# Side-chain swaps in a nanobody against MEMO1 family protein MA_0601

The target is MEMO1 family protein MA_0601 from Methanosarcina acetivorans.

Target sequence: MEMRQPAVAGQFYPLHCENLEKELTRCFEGLEIREREVFGAVCPHAGYIYSGKVAAHVYATLPEADTYVLFGPNHTGYGSPVSLSRETWKTPLGTIDVDLELADGFLGSIVDTDELGHTYEHSIEVQLPFLQYRFGRDFKILPICMGMQDKDTAVEVGSLVADLVSESGKRAVIIASSDFTHYETAEHARETDSEVIDAILKLDVPGMYDSLYRRNASVCGYGPIAAMLSASQKLGGSRATLLEYANSGDVSGDMSAVVGYAAIIVE

Starting nanobody, numbered sequentially along the chain: DVQLQASGGGSVQAGGSLRLSCVASQNVFSKGSAGWYRQVPGSQRERVALIWNGRTFYAGSVEGRFTISRDNAKNSIYLQMNNLKPEDSAVYYCRAIEWRSYWGQGTQVTVSS

The predicted pose of the binder on its target:
Amino acid sequence: MEMRQPAVAGQFYPLHCENLEKELTRCFEGLEIREREVFGAVCPHAGYIYSGKVAAHVYATLPEADTYVLFGPNHTGYGSPVSLSRETWKTPLGTIDVDLELADGFLGSIVDTDELGHTYEHSIEVQLPFLQYRFGRDFKILPICMGMQDKDTAVEVGSLVADLVSESGKRAVIIASSDFTHYETAEHARETDSEVIDAILKLDVPGMYDSLYRRNASVCGYGPIAAMLSASQKLGGSRATLLEYANSGDVSGDMSAVVGYAAIIVE
Amino acid sequence: DVQLQASGGGSVQAGGSLRLSCVASQNVFSKGSAGWYRQVPGSQRERVALIWNGRTFYAGSVEGRFTISRDNAKNSIYLQMNNLKPEDSAVYYCRAIEWRSYWGQGTQVTVSS
């Protein structure tokens, strides 16, 4: 079995197991673990110092599942337009297997098996320690990296995932990895992000894309979010909730050029 | 509003060649992704060729025979189709991909045995 090595351990999160466990504990401080019937979620993917506490709001609500489907944007430009990984993933907390039964269902689809899309990409990797912290080793993942993020592609990918999950009878939660507006003032980022988030909370995929275009928003994982919304609705999700919104300036002190972070679940 | 006009289809014998063209009314091919898709009646539309991030991708059934290209000065993409087979018969659609997708009206390709 080929193994994907962590690309950003020591950069986005601590390199060593003990320090990573301490950092995760810090991210969950003040939160109550309260499992809800979650079909999908949006989680940020910045360094844990900046966005880990926001991400923890989602992970505090997640139920046990057989498989966690992870959509992330392609920041590197490597791989295929939509890249699936089949390798075992390694983090400082151990290994996580890919759900190969679900992965086999993509043969001939728009989703290609291409490990190069994942090798250097942090967006999905940074989610994994949160899952391991909550659930140990009793789960699998389905990592899908999206380079093409237009509405038609995202809806197609989300629909495929929903169909495969339904046919399998497996319990699954779909996690979209995305930061929000990049490098604007905190005020402007909040204004822009609020409009995009309002569309997400309405489960309105076309409206989300209209908002992104109208605001020229720099939401890195808008395709992942659209795919998650499409899949969640198909699986029975009907209500979206914003659990937390913050920005990088809340940590750095620099409110003139922030990155927005949102924690969102679909029930 | 962006409009795509596909042309160059027609009838050809197996082993022949055709060149499809797609012209956009606005400059949508220069920074986005672009592709050619085909559809046989009763089937789903399938991706044939794609330009993404400066690289090209092909369906396995056409690799080595088809070549996608782009001319940004003419707001156009092309599909050179060589060594055509009867199973290549379909309506071919061009696609421009930005925040949304824009589709051409299609052009019929018919390959006789």

All structures and effects on binding described here were computed, and none was measured in an experiment.

Mutant 1. The swap I97A shortened a CDR3 side chain that had rested against the target's Met148 and Asp150. The mutant ranked better than the starting nanobody and became the best design so far. Ala97 still touched Asp150, while Met148 now met the binder's Ser33. The smaller residue may have let the surfaces settle together more comfortably.

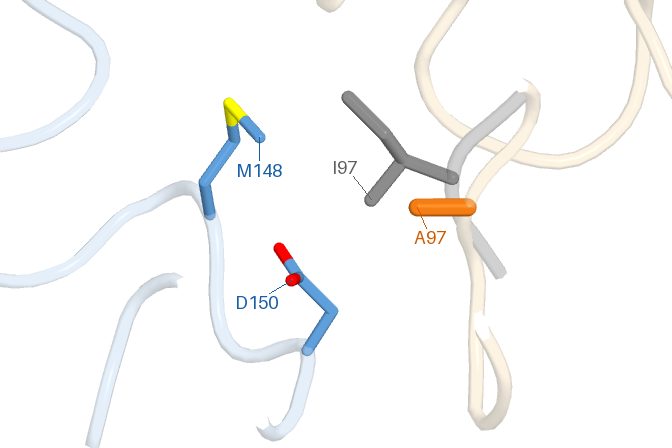
The I97A swap beside Met148 and Asp150, with the old side chain in gray, the new one in orange and target residues in blue. Throughout, dashed lines are the polar contacts of just the one model drawn; the text goes by what most predictions agree on, which may be fewer bonds.

Mutant 2. In CDR2, R55D replaced an arginine that hydrogen-bonded to the backbone of Gly77 and Gly79 in a target loop. The result was a predicted loss, and Arg55 stayed. Asp55 made no lasting contact with the target, probably because a short, acidic side chain cannot donate hydrogen bonds to backbone carbonyls.

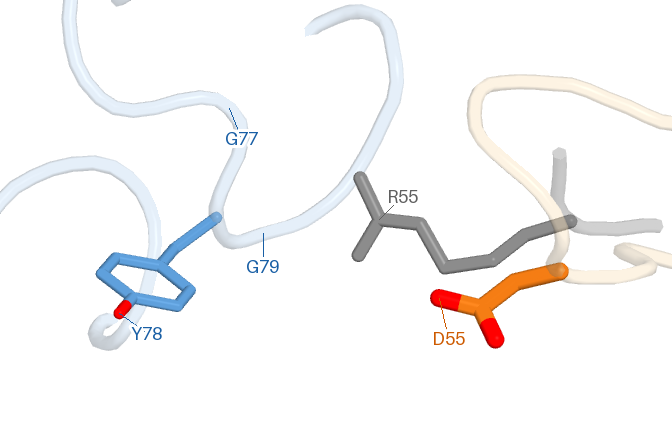
The R55D swap near the target's Gly77, Tyr78 and Gly79.

Mutant 3. R95G and E98Y were made together in CDR3. Arg95 had formed salt bridges with the target's Asp150 and Asp152, whereas Glu98 only grazed Asp150 and Tyr222. The pair ranked far worse and was dropped. The complex could not be modelled reliably, so no new contacts can be described. Removing a positive charge from an acidic patch is a plausible cause, but the tyrosine may have contributed.

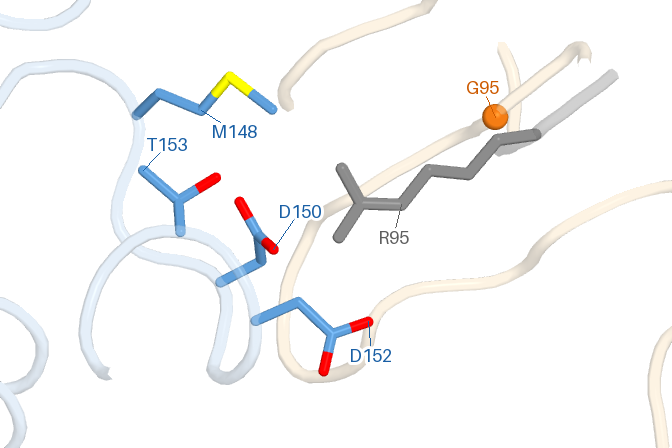
The R95G swap with the target's Met148, Asp150, Asp152 and Thr153.

Mutant 4. This mutant combined F57M in CDR2 with R100Y in CDR3. Phe57 had lain against the target's Ser80 and Pro81, and Arg100 had no stable partner. A predicted gain followed, and both swaps were carried forward. Met57 kept the Pro81 contact. Tyr100 packed against the target's helical residues Tyr209 and Tyr213 and hydrogen-bonded to the side chain and backbone of Asp210. Nearby, the binder's Trp99 gained a backbone hydrogen bond with the target's Lys151, and its Ser101 settled against Asp152. The new tyrosine contacts offer a likely explanation, though this mutant alone could not separate the swaps.

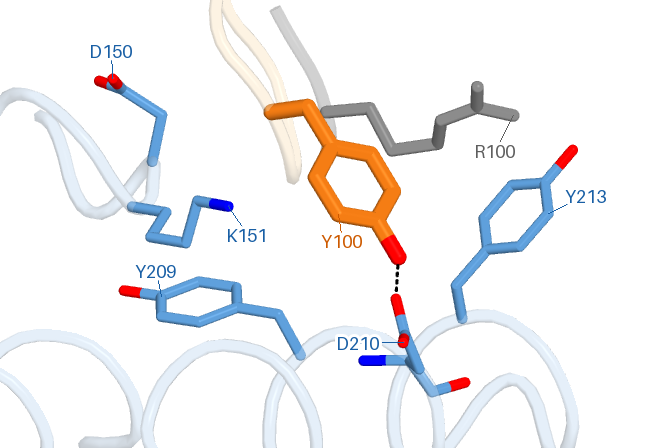
The R100Y swap among the target's Asp150, Lys151, Tyr209, Asp210 and Tyr213.

Mutant 5. S33G in CDR1 was paired with W99F in CDR3. Ser33 had touched the target's Met148, while Trp99 packed against Leu212, Tyr213 and Tyr222 and made its backbone bond to Lys151. Together they ranked better, giving a new best design so far. Gly33 only brushed Met148. Phe99 retained the tryptophan's packing partners and added Tyr209. The smaller ring may fit this hydrophobic patch more neatly, although the glycine could share the credit.

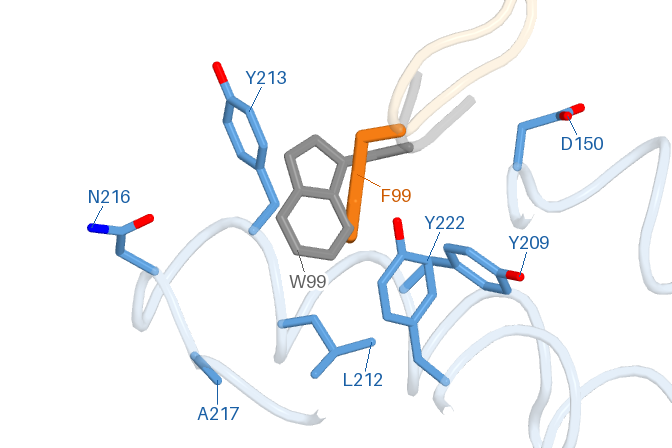
The W99F swap with the target's Asp150, Tyr209, Leu212, Tyr213, Asn216, Ala217 and Tyr222.

Mutant 6. S101H replaced a CDR3 serine that hydrogen-bonded to the target's Asp150 and sat against Asp152. The predicted loss was large, and the serine was retained. No trustworthy binding pose emerged. A histidine ring may be too bulky for a site where a small hydroxyl group nestles beside the aspartates.

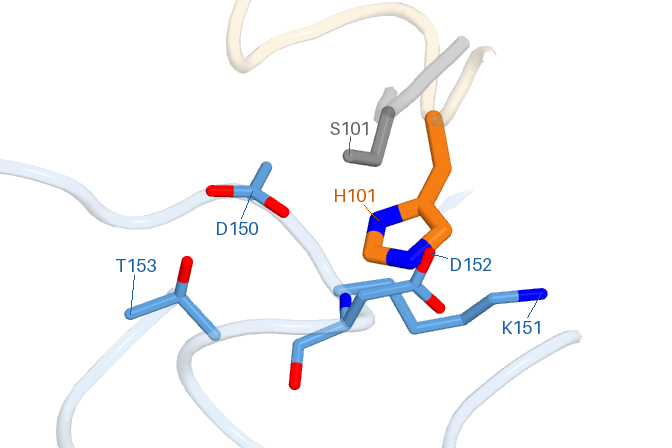
The S101H variant laid onto the earlier design's pose, with the target's Asp150, Lys151, Asp152 and Thr153.

Mutant 7. E98P exchanged the CDR3 glutamate that lay only loosely against the target's Asp150 and Tyr222. It ranked better and was adopted. Pro98 had no persistent target contact, but contacts shifted elsewhere. The binder's Arg47 traded its salt bridge with Asp112 for a hydrogen bond to the Ser109 backbone, Leu50 met Ile110, and Trp52 reached Asn74, while Trp103 lost its hydrogen bond to Asp152. These changes do not clearly explain the gain. Proline may have steadied the loop, or removing a negative charge near the target's Asp150 may have helped.

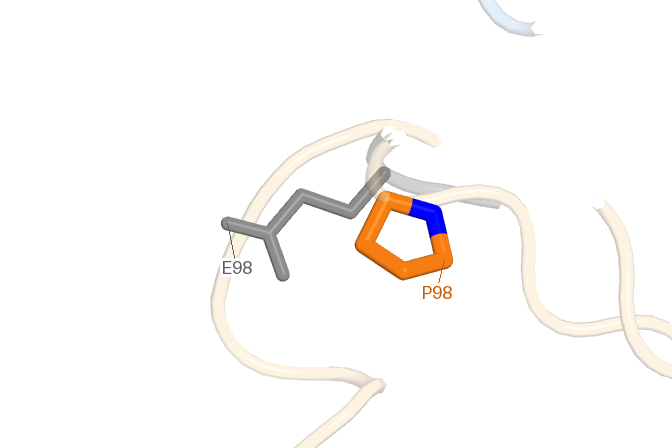
The E98P swap, with no target residue close enough to be drawn.

Mutant 8. R55K and S101T each introduced a chemically similar residue. Arg55 had bonded to the backbone of the target's Gly77 and Gly79 and packed along Tyr78 and Gly79, while Ser101 engaged Asp150 and Asp152. This combination ranked far worse, and neither swap was kept. Lys55 held only the Gly79 hydrogen bond, and Thr101 reproduced the serine's contacts. The binder's Leu50 gained contact with Met148, but its Phe99 lost the backbone bond to Lys151. Threonine's extra methyl group might have displaced CDR3, or the lysine's reduced contact might have mattered.

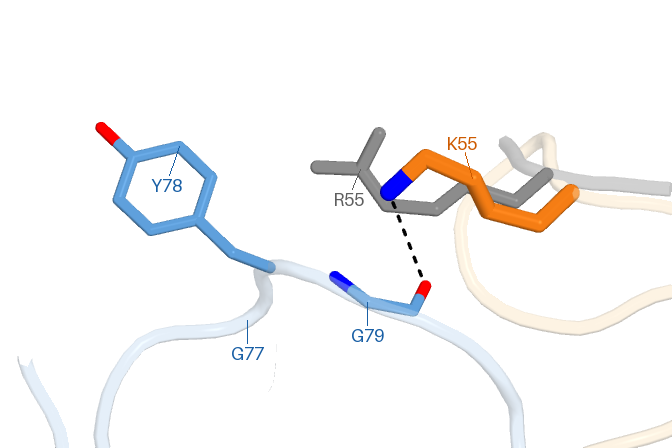
The R55K swap beside the target's Gly77, Tyr78 and Gly79.

Mutant 9. L50Y and R55Y placed tyrosines in CDR2, where Leu50 had touched the target's Ile110 and Arg55 had held the loop from Gly77 to Gly79. A large predicted loss left the best design so far unchanged. Tyr50 packed against Pro81, Ile110 and Met148, and Tyr55 against Tyr78, Gly79 and Leu116. The binder's Tyr100 also touched Tyr209. However, position 55 no longer hydrogen-bonded to the target backbone. The added packing may not have made up for that, or the rings may have crowded the interface.

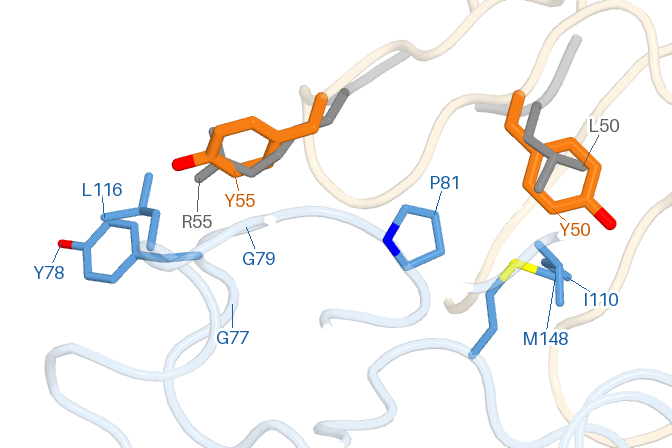
The R55Y and L50Y swaps with the target's Gly77, Tyr78, Gly79, Pro81, Ile110, Leu116 and Met148.

Mutant 10. G33M and R55L put hydrophobic side chains in place of the glycine that skimmed the target's Met148 and the arginine that bonded to Gly77 and Gly79. The mutant ranked far worse and was set aside. Its position on the target could not be predicted with confidence. Leucine's side chain cannot form hydrogen bonds, and methionine may have lacked room near Met148, so either swap could have been responsible.

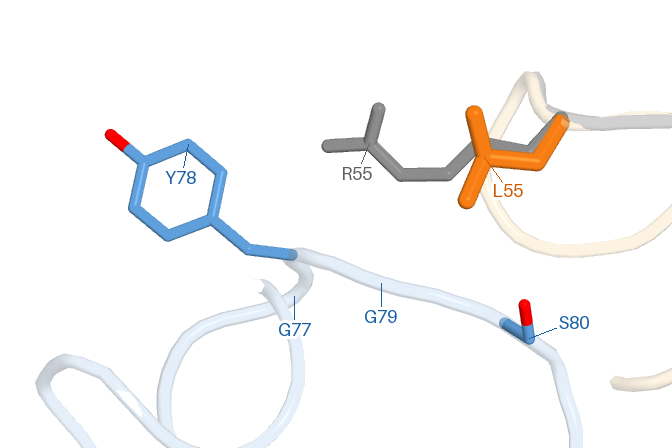
The R55L swap, with the variant laid onto the earlier design's pose beside the target's Gly77, Tyr78, Gly79 and Ser80.

Mutant 11. R55K was combined with M57F, which restored the starting residue at position 57. Arg55 had held the target loop from Gly77 to Gly79, and Met57 had touched Pro81 and Asp112. The pair brought a predicted gain and was carried forward. Lys55 bonded to the Gly79 backbone, while Phe57 spread across Gly79, Ser80 and Pro81. The binder's Arg47 regained its salt bridge with Asp112, Leu50 met Met148, and Ser101 bonded to the Asp152 backbone. The binder's Trp52 let go of Asn74, and its Phe99 lost the bond to Lys151.

Lysine was therefore acceptable at position 55, at least alongside phenylalanine, whose flat ring probably suited the target loop. This casts suspicion on the threonine in mutant 8, although the two mutants also differed at position 57.

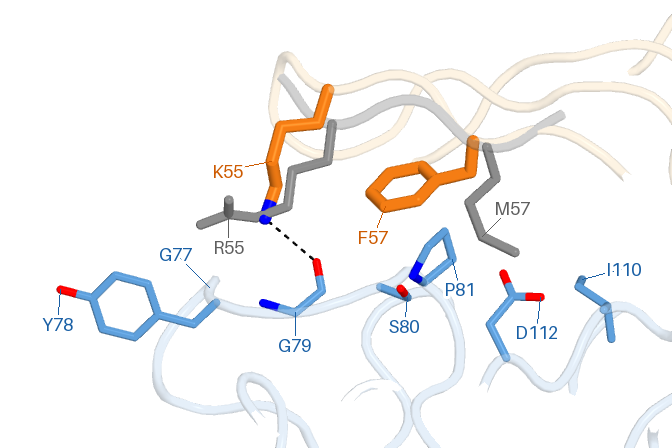
The M57F and R55K swaps with the target's Gly77, Tyr78, Gly79, Ser80, Pro81, Ile110 and Asp112.

Mutant 12. F57Y added a hydroxyl group to the CDR2 ring that covered the target's Gly79, Ser80 and Pro81. It ranked worse, so Phe57 remained. Tyr57 still packed against Ser80 and Pro81 and formed a hydrogen bond to the Gly79 backbone. Meanwhile, the binder's Lys55 lost its own bond to Gly79, and its Trp52 lost contact with Gly77. The new hydrogen bond seems to have come at the neighbors' expense.

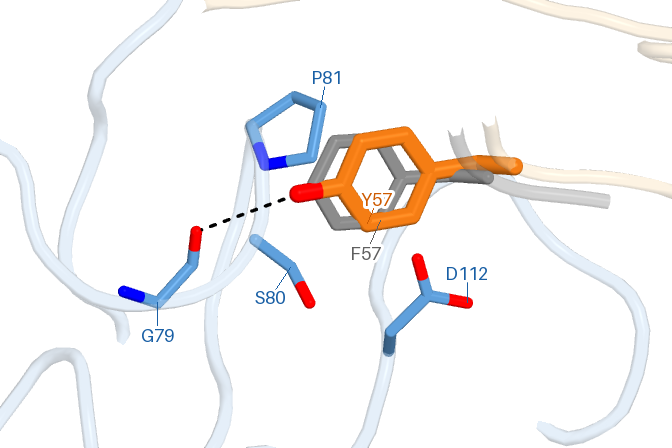
The F57Y swap near the target's Gly79, Ser80, Pro81 and Asp112.

Mutant 13. Y100R returned the starting arginine to CDR3, replacing a tyrosine that bonded to the target's Asp210 and packed against Tyr213. The outcome was a predicted loss, and Tyr100 was kept. Arg100 touched Tyr213 but did not pair with Asp210, despite their opposite charges. The binder's Ser101 also shifted, packing against Asp150 and bonding to the side chain of Asp152 instead of its backbone. This single swap supported a contribution from tyrosine in mutant 4, probably because its rigid ring both packs and positions a hydroxyl group.

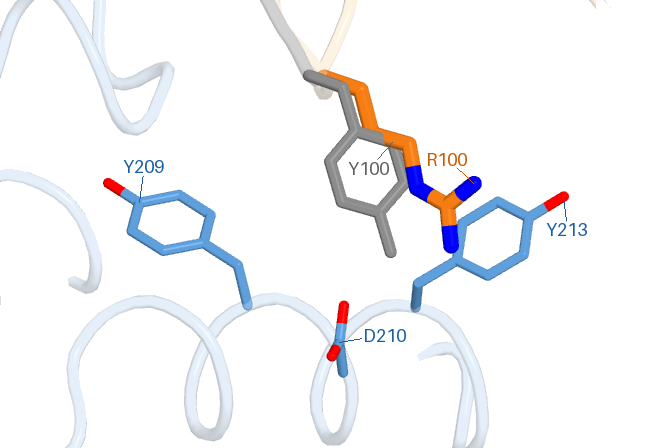
The Y100R swap beside the target's Tyr209, Asp210 and Tyr213.

Mutant 14. S101G removed the CDR3 side chain from a residue that hydrogen-bonded to the target's Asp150 and to the backbone of Asp152, against which it also packed. The mutant ranked far worse and was discarded. Gly101 made only faint contact with the aspartates, and the binder's Tyr100 gained contact with Tyr209. Taken with the histidine and threonine mutants, this suggests that the site needs a hydroxyl group and has little room for anything larger than serine.

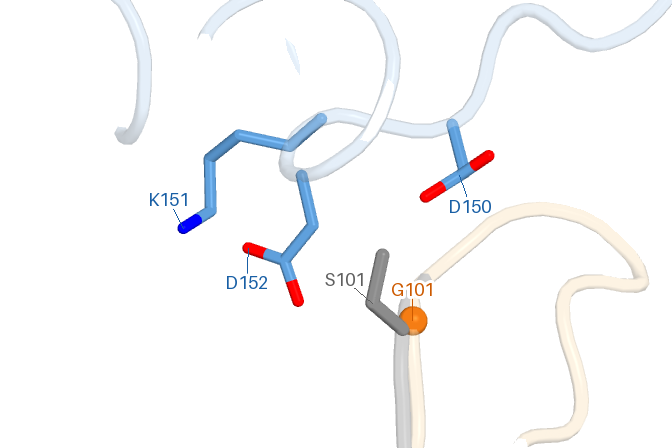
The S101G swap with the target's Asp150, Lys151 and Asp152.

The best design overall was mutant 11, which ranked far better than the starting nanobody and had a confidently predicted interface. It carried S33G, R55K, I97A, E98P, W99F and R100Y.

Final sequence: DVQLQASGGGSVQAGGSLRLSCVASQNVFSKGGAGWYRQVPGSQRERVALIWNGKTFYAGSVEGRFTISRDNAKNSIYLQMNNLKPEDSAVYYCRAAPFYSYWGQGTQVTVSS

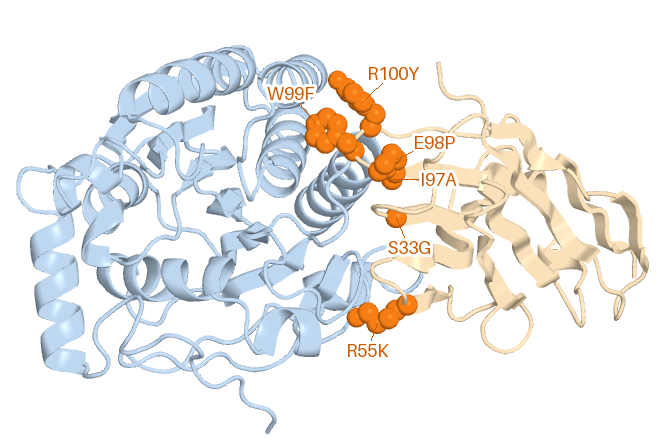
The whole final complex, with the target in pale blue, the binder in pale orange and side chains that differ from the start as orange spheres.

Along the target loop from Gly77 to Pro81 and at nearby Met148, the predictions favor hydrophobic packing together with hydrogen bonds to the backbone. The binder's Leu50, Trp52 and Phe57 supplied the packing, while Asn53 and Lys55 supplied the bonds. Position 55 appears to want a long, positively charged side chain, since no mutant with aspartate, tyrosine or leucine there ranked better. At position 57, phenylalanine is favored over tyrosine.

At the target's acidic patch around Asp150 and Asp152, the predictions favor keeping the binder's Arg95 and especially Ser101, where both added bulk and glycine are best avoided. Alanine suits binder position 97 and proline suits position 98. Against the target's helical surface of Tyr209, Asp210, Leu212, Tyr213 and Tyr222, the favored binder residues are aromatic, with phenylalanine at 99 and tyrosine rather than arginine at 100. The framework residues Tyr37, Arg47 and Trp103 completed the modelled interface through polar contacts with the target's Glu156, Asp112 and Asp152, respectively, but like Trp52 and Asn53 they were never varied.